Designing a minibinder against D,D-heptose 1,7-bisphosphate phosphatase

The chemical problem at this site is a surface crowded with carboxylates, mixed with a few tyrosines and other polar groups. Water solvates such a surface well, so a binder has to make up for the water it displaces. The target is D,D-heptose 1,7-bisphosphate phosphatase from Bacillota, and the binder is a helical miniprotein of 64 residues.

Target sequence: MNKAVFLDRDGVINEVKSNRVKFVNRKEDLYFLEGVAEAIKKLNEAGFHIFVVTNQGGVGLGYMTEETLEDIHQHMARELAKEGANITEIMACTHSPHENCYCRKPGSQMLLDLIDDYDVDIMKSYLVGDREPDIEAGNAVGIKSLMVVNTHPEAYKCFKNLSEAVEWILEDEKA

Starting binder: VSAPRGKYSTPEGLRRYIETPRGLRSMFSRLERYYSREELERMSIDELVDAAVAYFERRAARRR

A model of the two together, with the target as the first chain:
């Protein structure tokens, strides 16, 4: 069985709702948050598979195409790889937030799919998100769900950023 | 660094997976990107297997 870290994209990996970018609608809108590549690289070196699990309702709302989203994610993965940070797979829900789909967080189906596809050991794995739906989805699966930037009473632990969450993960897995 | 995916590598493996309640829900979730829920609910198991094969072929192509 494999150990993994499931990351939200927006607000964990890249900027959103900032002075220079509100939403990422094309690859030129993608600005990495500080320390993200180094944090992912440390997890890779510790033997974690890294998955990105993201709600991208802008596709279903018509703000971007699926092809554009794929281009953004290929760009993201390539830029991280230049820094030695490797993503195993990116899974996105592209349905409108107004649809009743199976995949959109706080539903946990994207997590369940990746766990099944990659034979993930939930007990040795973690989720990192910055919003309540991330924590809710992870908790429904029984994975240690960590929040960054914000706090949430249902989060297992809260941290300032991904770098601090990763330092805790690396310590916790030794227990 | 690839994870194991052997159970999805053949139509027979996909069929066995889809025939479980967990596998069916999983395939509906993935295929809703391409089909309406009504379309999926009307599909036979053979049609679902064919759609699932196409889904995994598209996914593999995106990773290349």
């Amino acid at each position: 069985m494999n150990k993994a870290v499931f990351l939200d994209r927006d607000g964990v990996i890249n900027e959103v709702k900032s002075n220079r970018v509100k939403f990422v609608n094309r690859k030129e809108d993608l600005y990495f948050l500080e320390g993200v590549a180094e944090a992912i690289k440390k997890l890779n070196e510790a033997g974690f598979h890294i998955f990105v699990v993201t709600n991208q309702g802008g596709v279903g709302l018509g703000y971007m195409t699926e092809e554009t989203l794929e281009d953004i994610h290929q760009h993201m993965a390539r830029e991280l790889a230049k820094e030695g940070a490797n993503i195993t797979e990116i899974m996105a829900c592209t349905h409108s937030p107004h649809e009743n789909c199976y995949c959109r967080k706080p539903g946990s189906q994207m997590l369940l799919d990746l766990i099944d596809d990659y034979d993930v050991d939930i007990m040795k794995s973690y989720l990192v998100g910055d919003r309540e739906p991330d924590i809710e989805a992870g908790n429904a699966v029984g994975i240690k769900s960590l929040m960054v930037v914000n706090t949430h009473p249902e989060a297992y632990k809260c941290f300032k950023n991904l770098s601090e969450a990763v330092e805790w993960i690396l310590e916790d897995e030794k227990a | 660094v690839s994870a194991p995916r052997g159970k999805y590598s053949t139509p027979e493996g996909l069929r066995r997976y889809i025939e479980t309640p967990r596998g069916l829900r999983s395939m509906f979730s993935r295929l809703e990107r391409y089909y309406s829920r009504e379309e999926l609910e009307r599909m036979s198991i053979d049609e679902l297997v064919d759609a699932a094969v196409a889904y995994f072929e598209r996914r593999a192509a995106r990773r290349r």

All structures and outcomes here are computed by predicting and comparing interfaces, and none is measured. Mutations are always in the binder, and each design is compared with the parent sequence, meaning the best one so far.

1. R37T changes a helix 3 arginine that hydrogen-bonds to the backbone of target N100 and rests against target Y102. Here the mutation lowers predicted binding. The binder can no longer be placed reliably, and a reasonable inference is that threonine is too short to reach those partners.

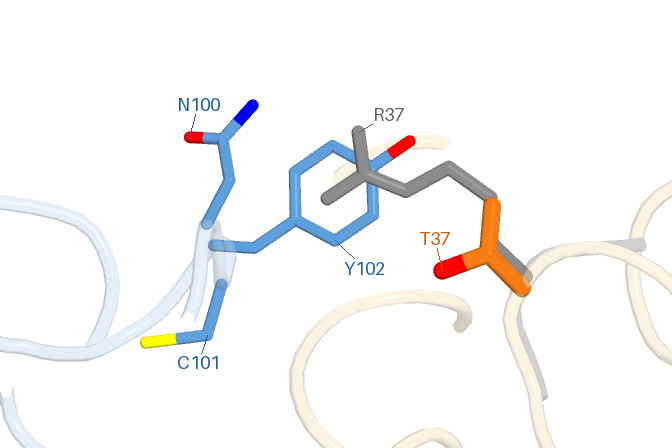
R37T beside target N100, C101 and Y102, with the old side chain gray, the new one orange and target residues blue. Each close-up shows one of several predicted models, with close polar atoms joined by dashes; some don't hold up in repeat predictions, and the text doesn't count them.

2. F28V replaces a helix 2 phenylalanine that lies against target Y102. The predicted effect is reduced engagement relative to the parent sequence. The bound arrangement is uncertain, but valine probably offers too little reach toward the tyrosine ring, and its branching suits helices poorly.

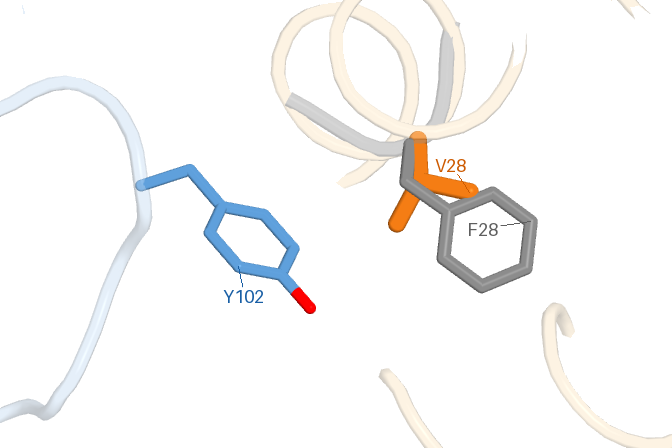
F28V next to target Y102.

3. R30M and R62D come together. R30, in helix 2, forms salt bridges with target D113 and D117, while R62, in helix 4, pairs with target E70. Expected affinity is diminished, and no dependable complex emerges. Removing positive charges and adding a carboxylate near an acidic surface could explain this, though the blame cannot be divided.

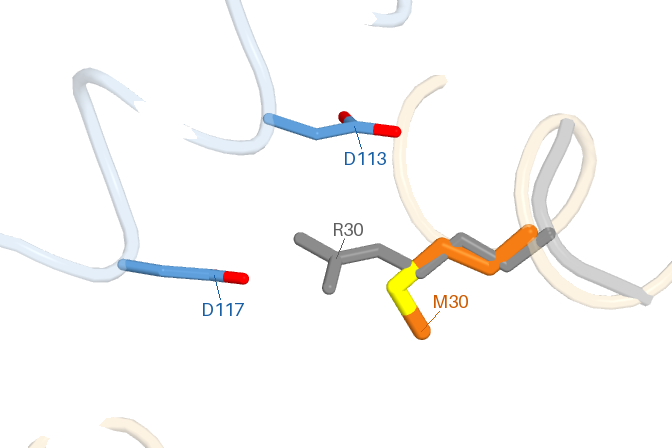
R30M overlaid on the parent pose, with target D113 and D117.

4. S26H alters a helix 2 serine that hydrogen-bonds to target D113. As modeled, it appears to impair binding. The binder's position is unresolved, but the imidazole may be too bulky for a spot that accommodates a hydroxyl.

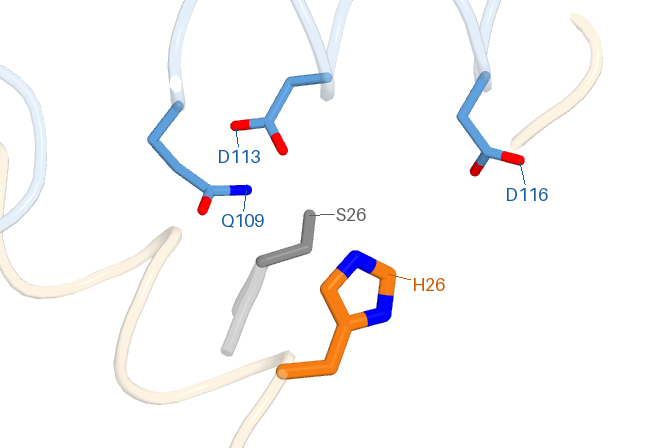
S26H among target Q109, D113 and D116.

5. R30A, on its own, trims the arginine that bridges target D113 and D117. Here predicted binding falls, so the starting binder is still the parent sequence. There is no trustworthy geometry to inspect, but alanine cannot form either salt bridge, which is the likely cost.

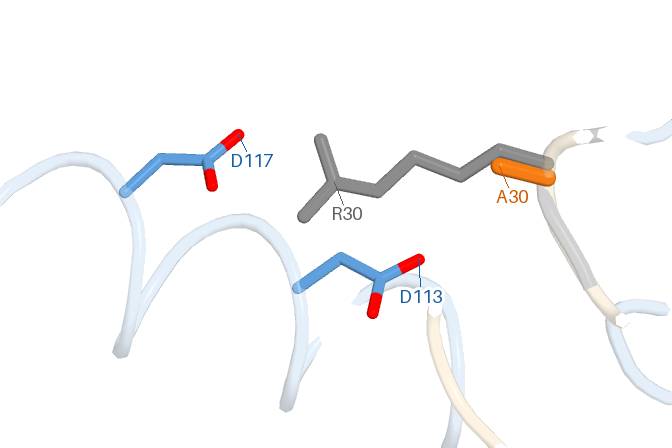
R30A superimposed on the parent pose, near target D113 and D117.

6. R5M changes an arginine in the N-terminal loop that only grazes target D117 and Y118. Computed engagement improves, and the mutation is carried forward. M5 makes no consistent target contact at this stage, so the contacts do not explain the gain.

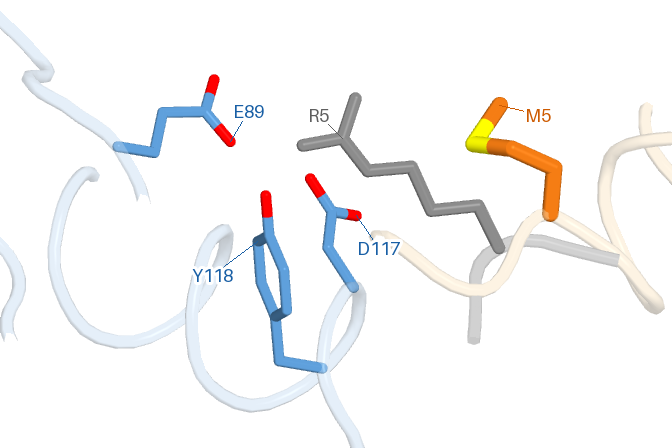
R5M with target E89, D117 and Y118.

7. S29N enlarges a helix 2 serine tucked against target Y102 and Q109. Predicted affinity is greatly diminished versus the parent sequence. No clear binding mode survives, possibly because even an amide is too large where this helix approaches the target.

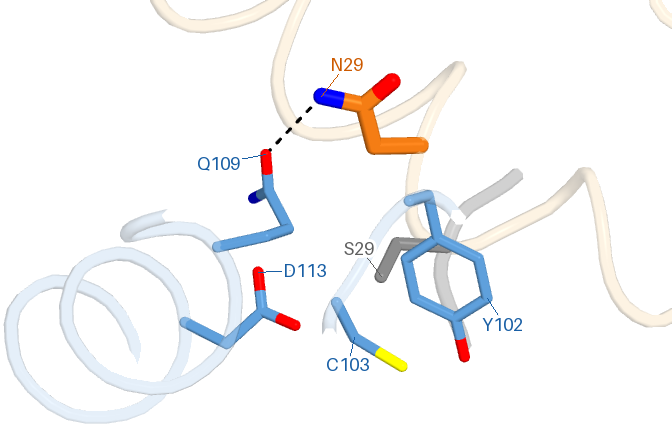
S29N among target Y102, C103, Q109 and D113.

8. R22W replaces a helix 2 arginine that forms a salt bridge with target D116. The modeled mutation appears to impair binding severely. The placement is unreliable, but tryptophan presumably gives up the charge pairing while adding a rigid ring that is hard to accommodate.

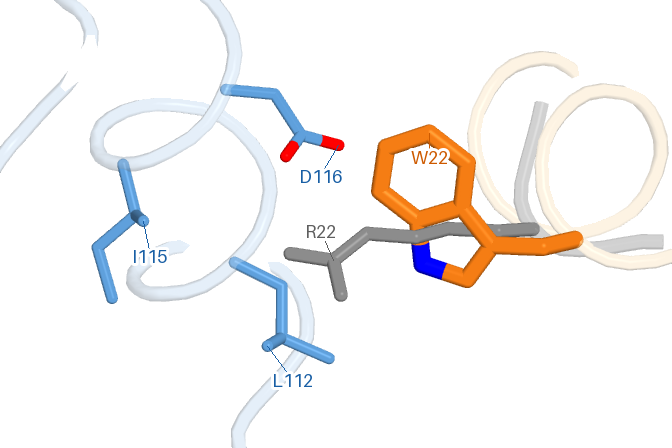
R22W laid over the parent pose, with target L112, I115 and D116.

9. Y17W is combined with R37K. Y17, in helix 1, hydrogen-bonds to target D116, and R37 contacts target N100 and Y102. Here the pair raises predicted binding, and both join the parent sequence. W17 now leans against target D116, while K37 preserves the backbone hydrogen bond and the tyrosine contact. Lysine seems to supply the reach and charge that threonine lacks, but neither mutation can be credited separately.

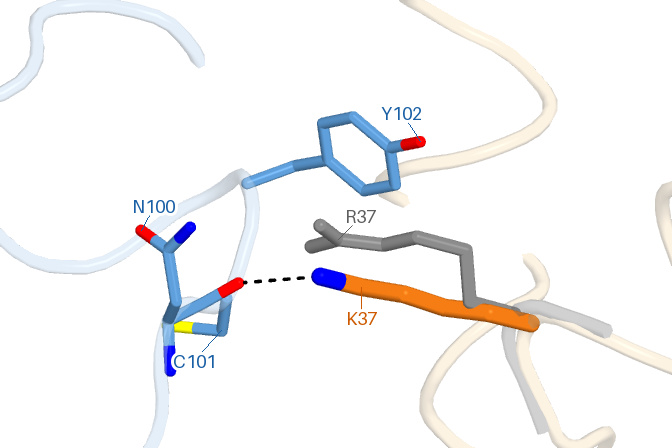
R37K beside target N100, C101 and Y102.

10. F28R changes the phenylalanine lying against target Y102. The computed effect is improved engagement, and R28 is kept. It still contacts that ring. Taken with the valine result, this suggests that reach matters more than aromaticity, and a positive charge may also suit the acidic surroundings.

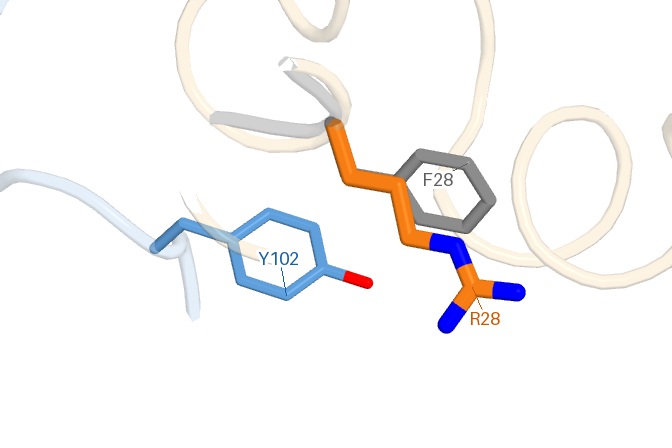
F28R next to target Y102.

11. V1T comes with R63F. The terminal V1 touches target H49, while R63, in helix 4, forms a salt bridge with target E89 and a hydrogen bond with target Y118. Expected affinity improves, and both mutations are retained. T1 merely brushes target Y118, and F63 sits against target E89. That salt bridge appears dispensable, but the contacts reveal neither why the pair helps nor which mutation is responsible.

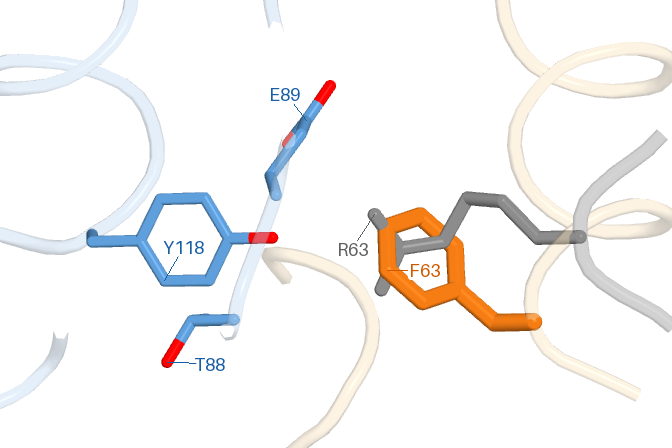
R63F with target T88, E89 and Y118.

12. K7N is paired with E32P. The loop residue K7 hardly reaches target D116, whereas E32, in helix 2, contacts target H95, C101 and Y102 and hydrogen-bonds to that tyrosine's backbone. In the model, binding appears badly impaired, with no convincing docked arrangement. Proline could distort the helix and cannot make the same hydrogen bond, although K7N may contribute too.

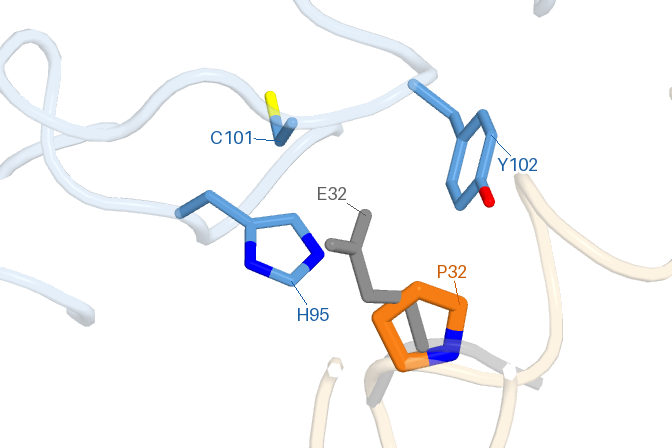
E32P overlaid on the parent pose, with target H95, C101 and Y102.

13. R33K swaps a loop arginine that forms a salt bridge with target E66. Here predicted binding drops sharply. Yet K33 keeps the bridge and lies against the same glutamate, binder P4 gains contact with target Y118, and binder E32 is no longer close to the like charge of target E99. These contacts do not explain the loss, a reminder that conserving charge guarantees little.

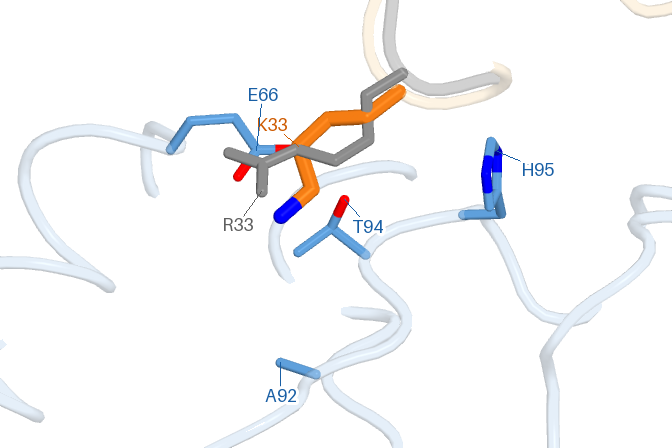
R33K near target E66, A92, T94 and H95.

14. R33F and E41R change that same partner of target E66 and a helix 3 glutamate at the fringe of target Y102. Predicted engagement is much reduced, and the complex is poorly defined. Since lysine also fares badly, position 33 may need arginine specifically, but E41R confounds this comparison.

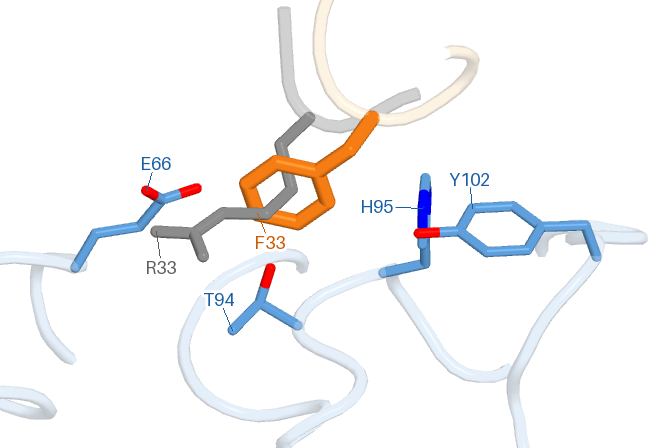
R33F near target E66, T94, H95 and Y102.

15. K7F alone replaces the loop lysine that skims target D116. Computed affinity is greatly diminished, and the binder has no well-supported position. So marginal a contact does not account for this, though longer-range charge attraction or loop conformation might.

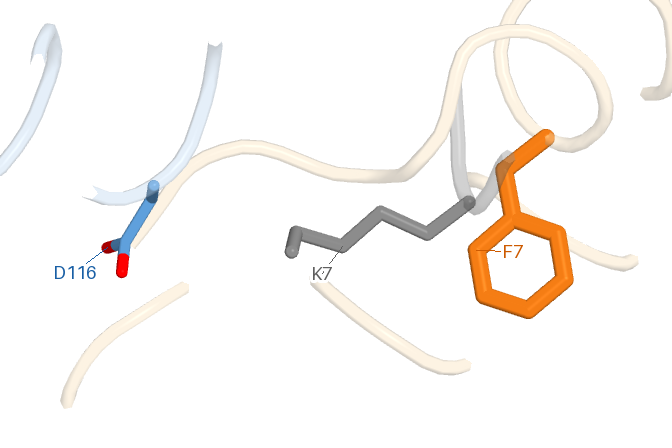
K7F superimposed on the parent pose, beside target D116.

16. R30N puts an amide in place of the arginine bridging target D113 and D117. The modeled change appears to weaken binding greatly, leaving the geometry in doubt. Together with the alanine and methionine designs, it suggests that this position needs both length and positive charge.

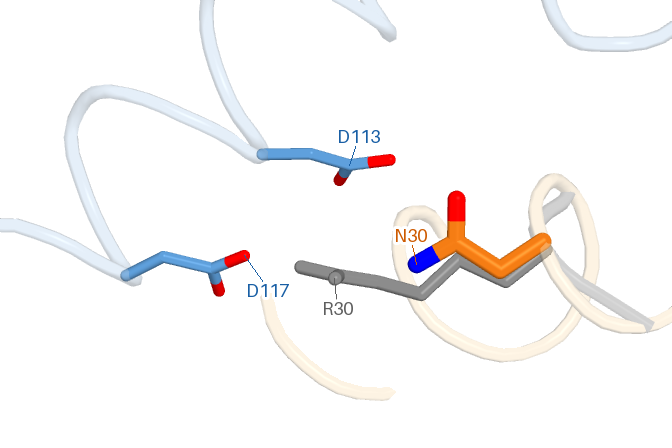
R30N laid over the parent pose, with target D113 and D117.

17. Y8F accompanies R22L. The loop residue Y8 touches and hydrogen-bonds to target D117, and R22 pairs with target D116. Here the mutations lower predicted binding steeply, so the parent sequence remains design 11. The new contacts cannot be read reliably. Each mutation removes a polar partner for an aspartate, and either or both could be responsible.

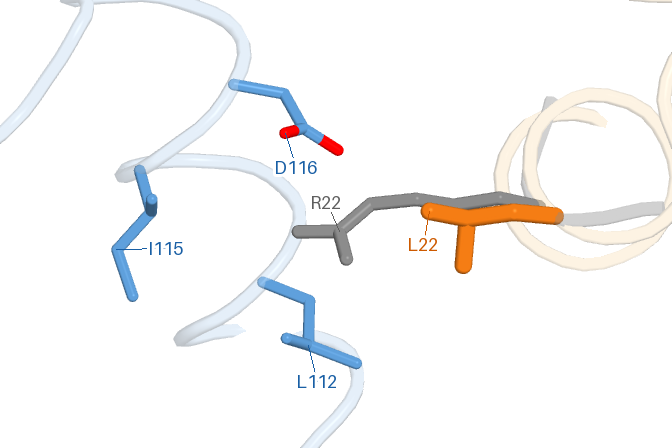
R22L overlaid on the parent pose, with target L112, I115 and D116.

18. F63L changes the helix 4 phenylalanine resting on target E89. The predicted effect is improved engagement, and the mutation is kept. L63 holds the same contact, and binder R62 gains packing against target E70. The smaller side chain may let the end of the helix settle more closely.

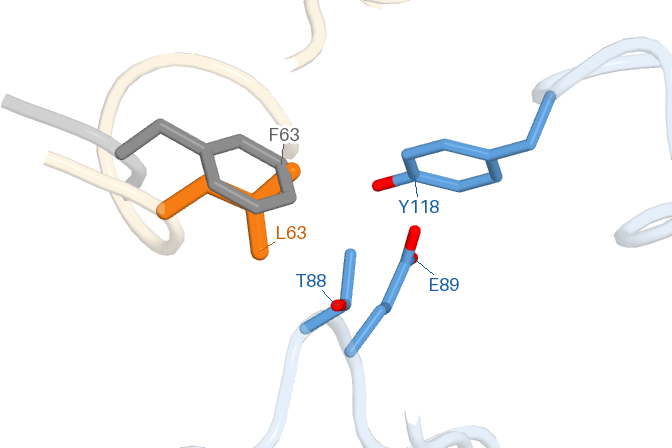
F63L with target T88, E89 and Y118.

Design 18 is the best overall, with a confidently modeled interface and far better predicted binding than the start. Relative to the starting binder it carries V1T, R5M, Y17W, F28R, R37K and R63L. In this complex, M5 lies against target D117 and D119 and shares a backbone-to-backbone hydrogen bond with the former, while R62 forms a salt bridge with target E89.

Final binder: TSAPMGKYSTPEGLRRWIETPRGLRSMRSRLERYYSKEELERMSIDELVDAAVAYFERRAARLR

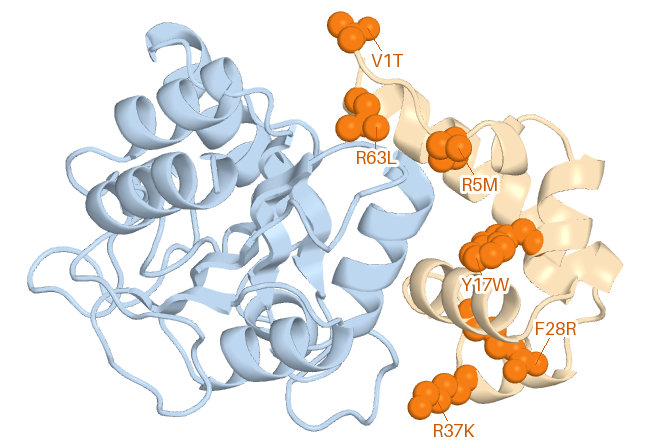
The whole final complex, with the target pale blue, the binder pale orange and side chains that differ from the start as orange spheres.

For this target, the predictions favor an interface built around binder helix 2 and the following loop, with arginines facing particular carboxylates: R22 at target D116, R30 at target D113 and D117, and R33 at target E66. Among them, small serines are preferred at binder positions 26 and 29. Around target Y102, long side chains such as R28 and K37 fare well, alongside the backbone hydrogen bond made by E32. Toward the edges, the predictions favor keeping K7 but accept uncharged residues such as M5, W17 and L63, so positive charge is not needed everywhere.

The predictions argue against replacing the three anchoring arginines (even with lysine at 33), enlarging the two serines, or putting short, branched side chains at 28 and 37. Proline at 32 and loss of the Y8 hydroxyl also look risky, although each is seen only alongside another mutation.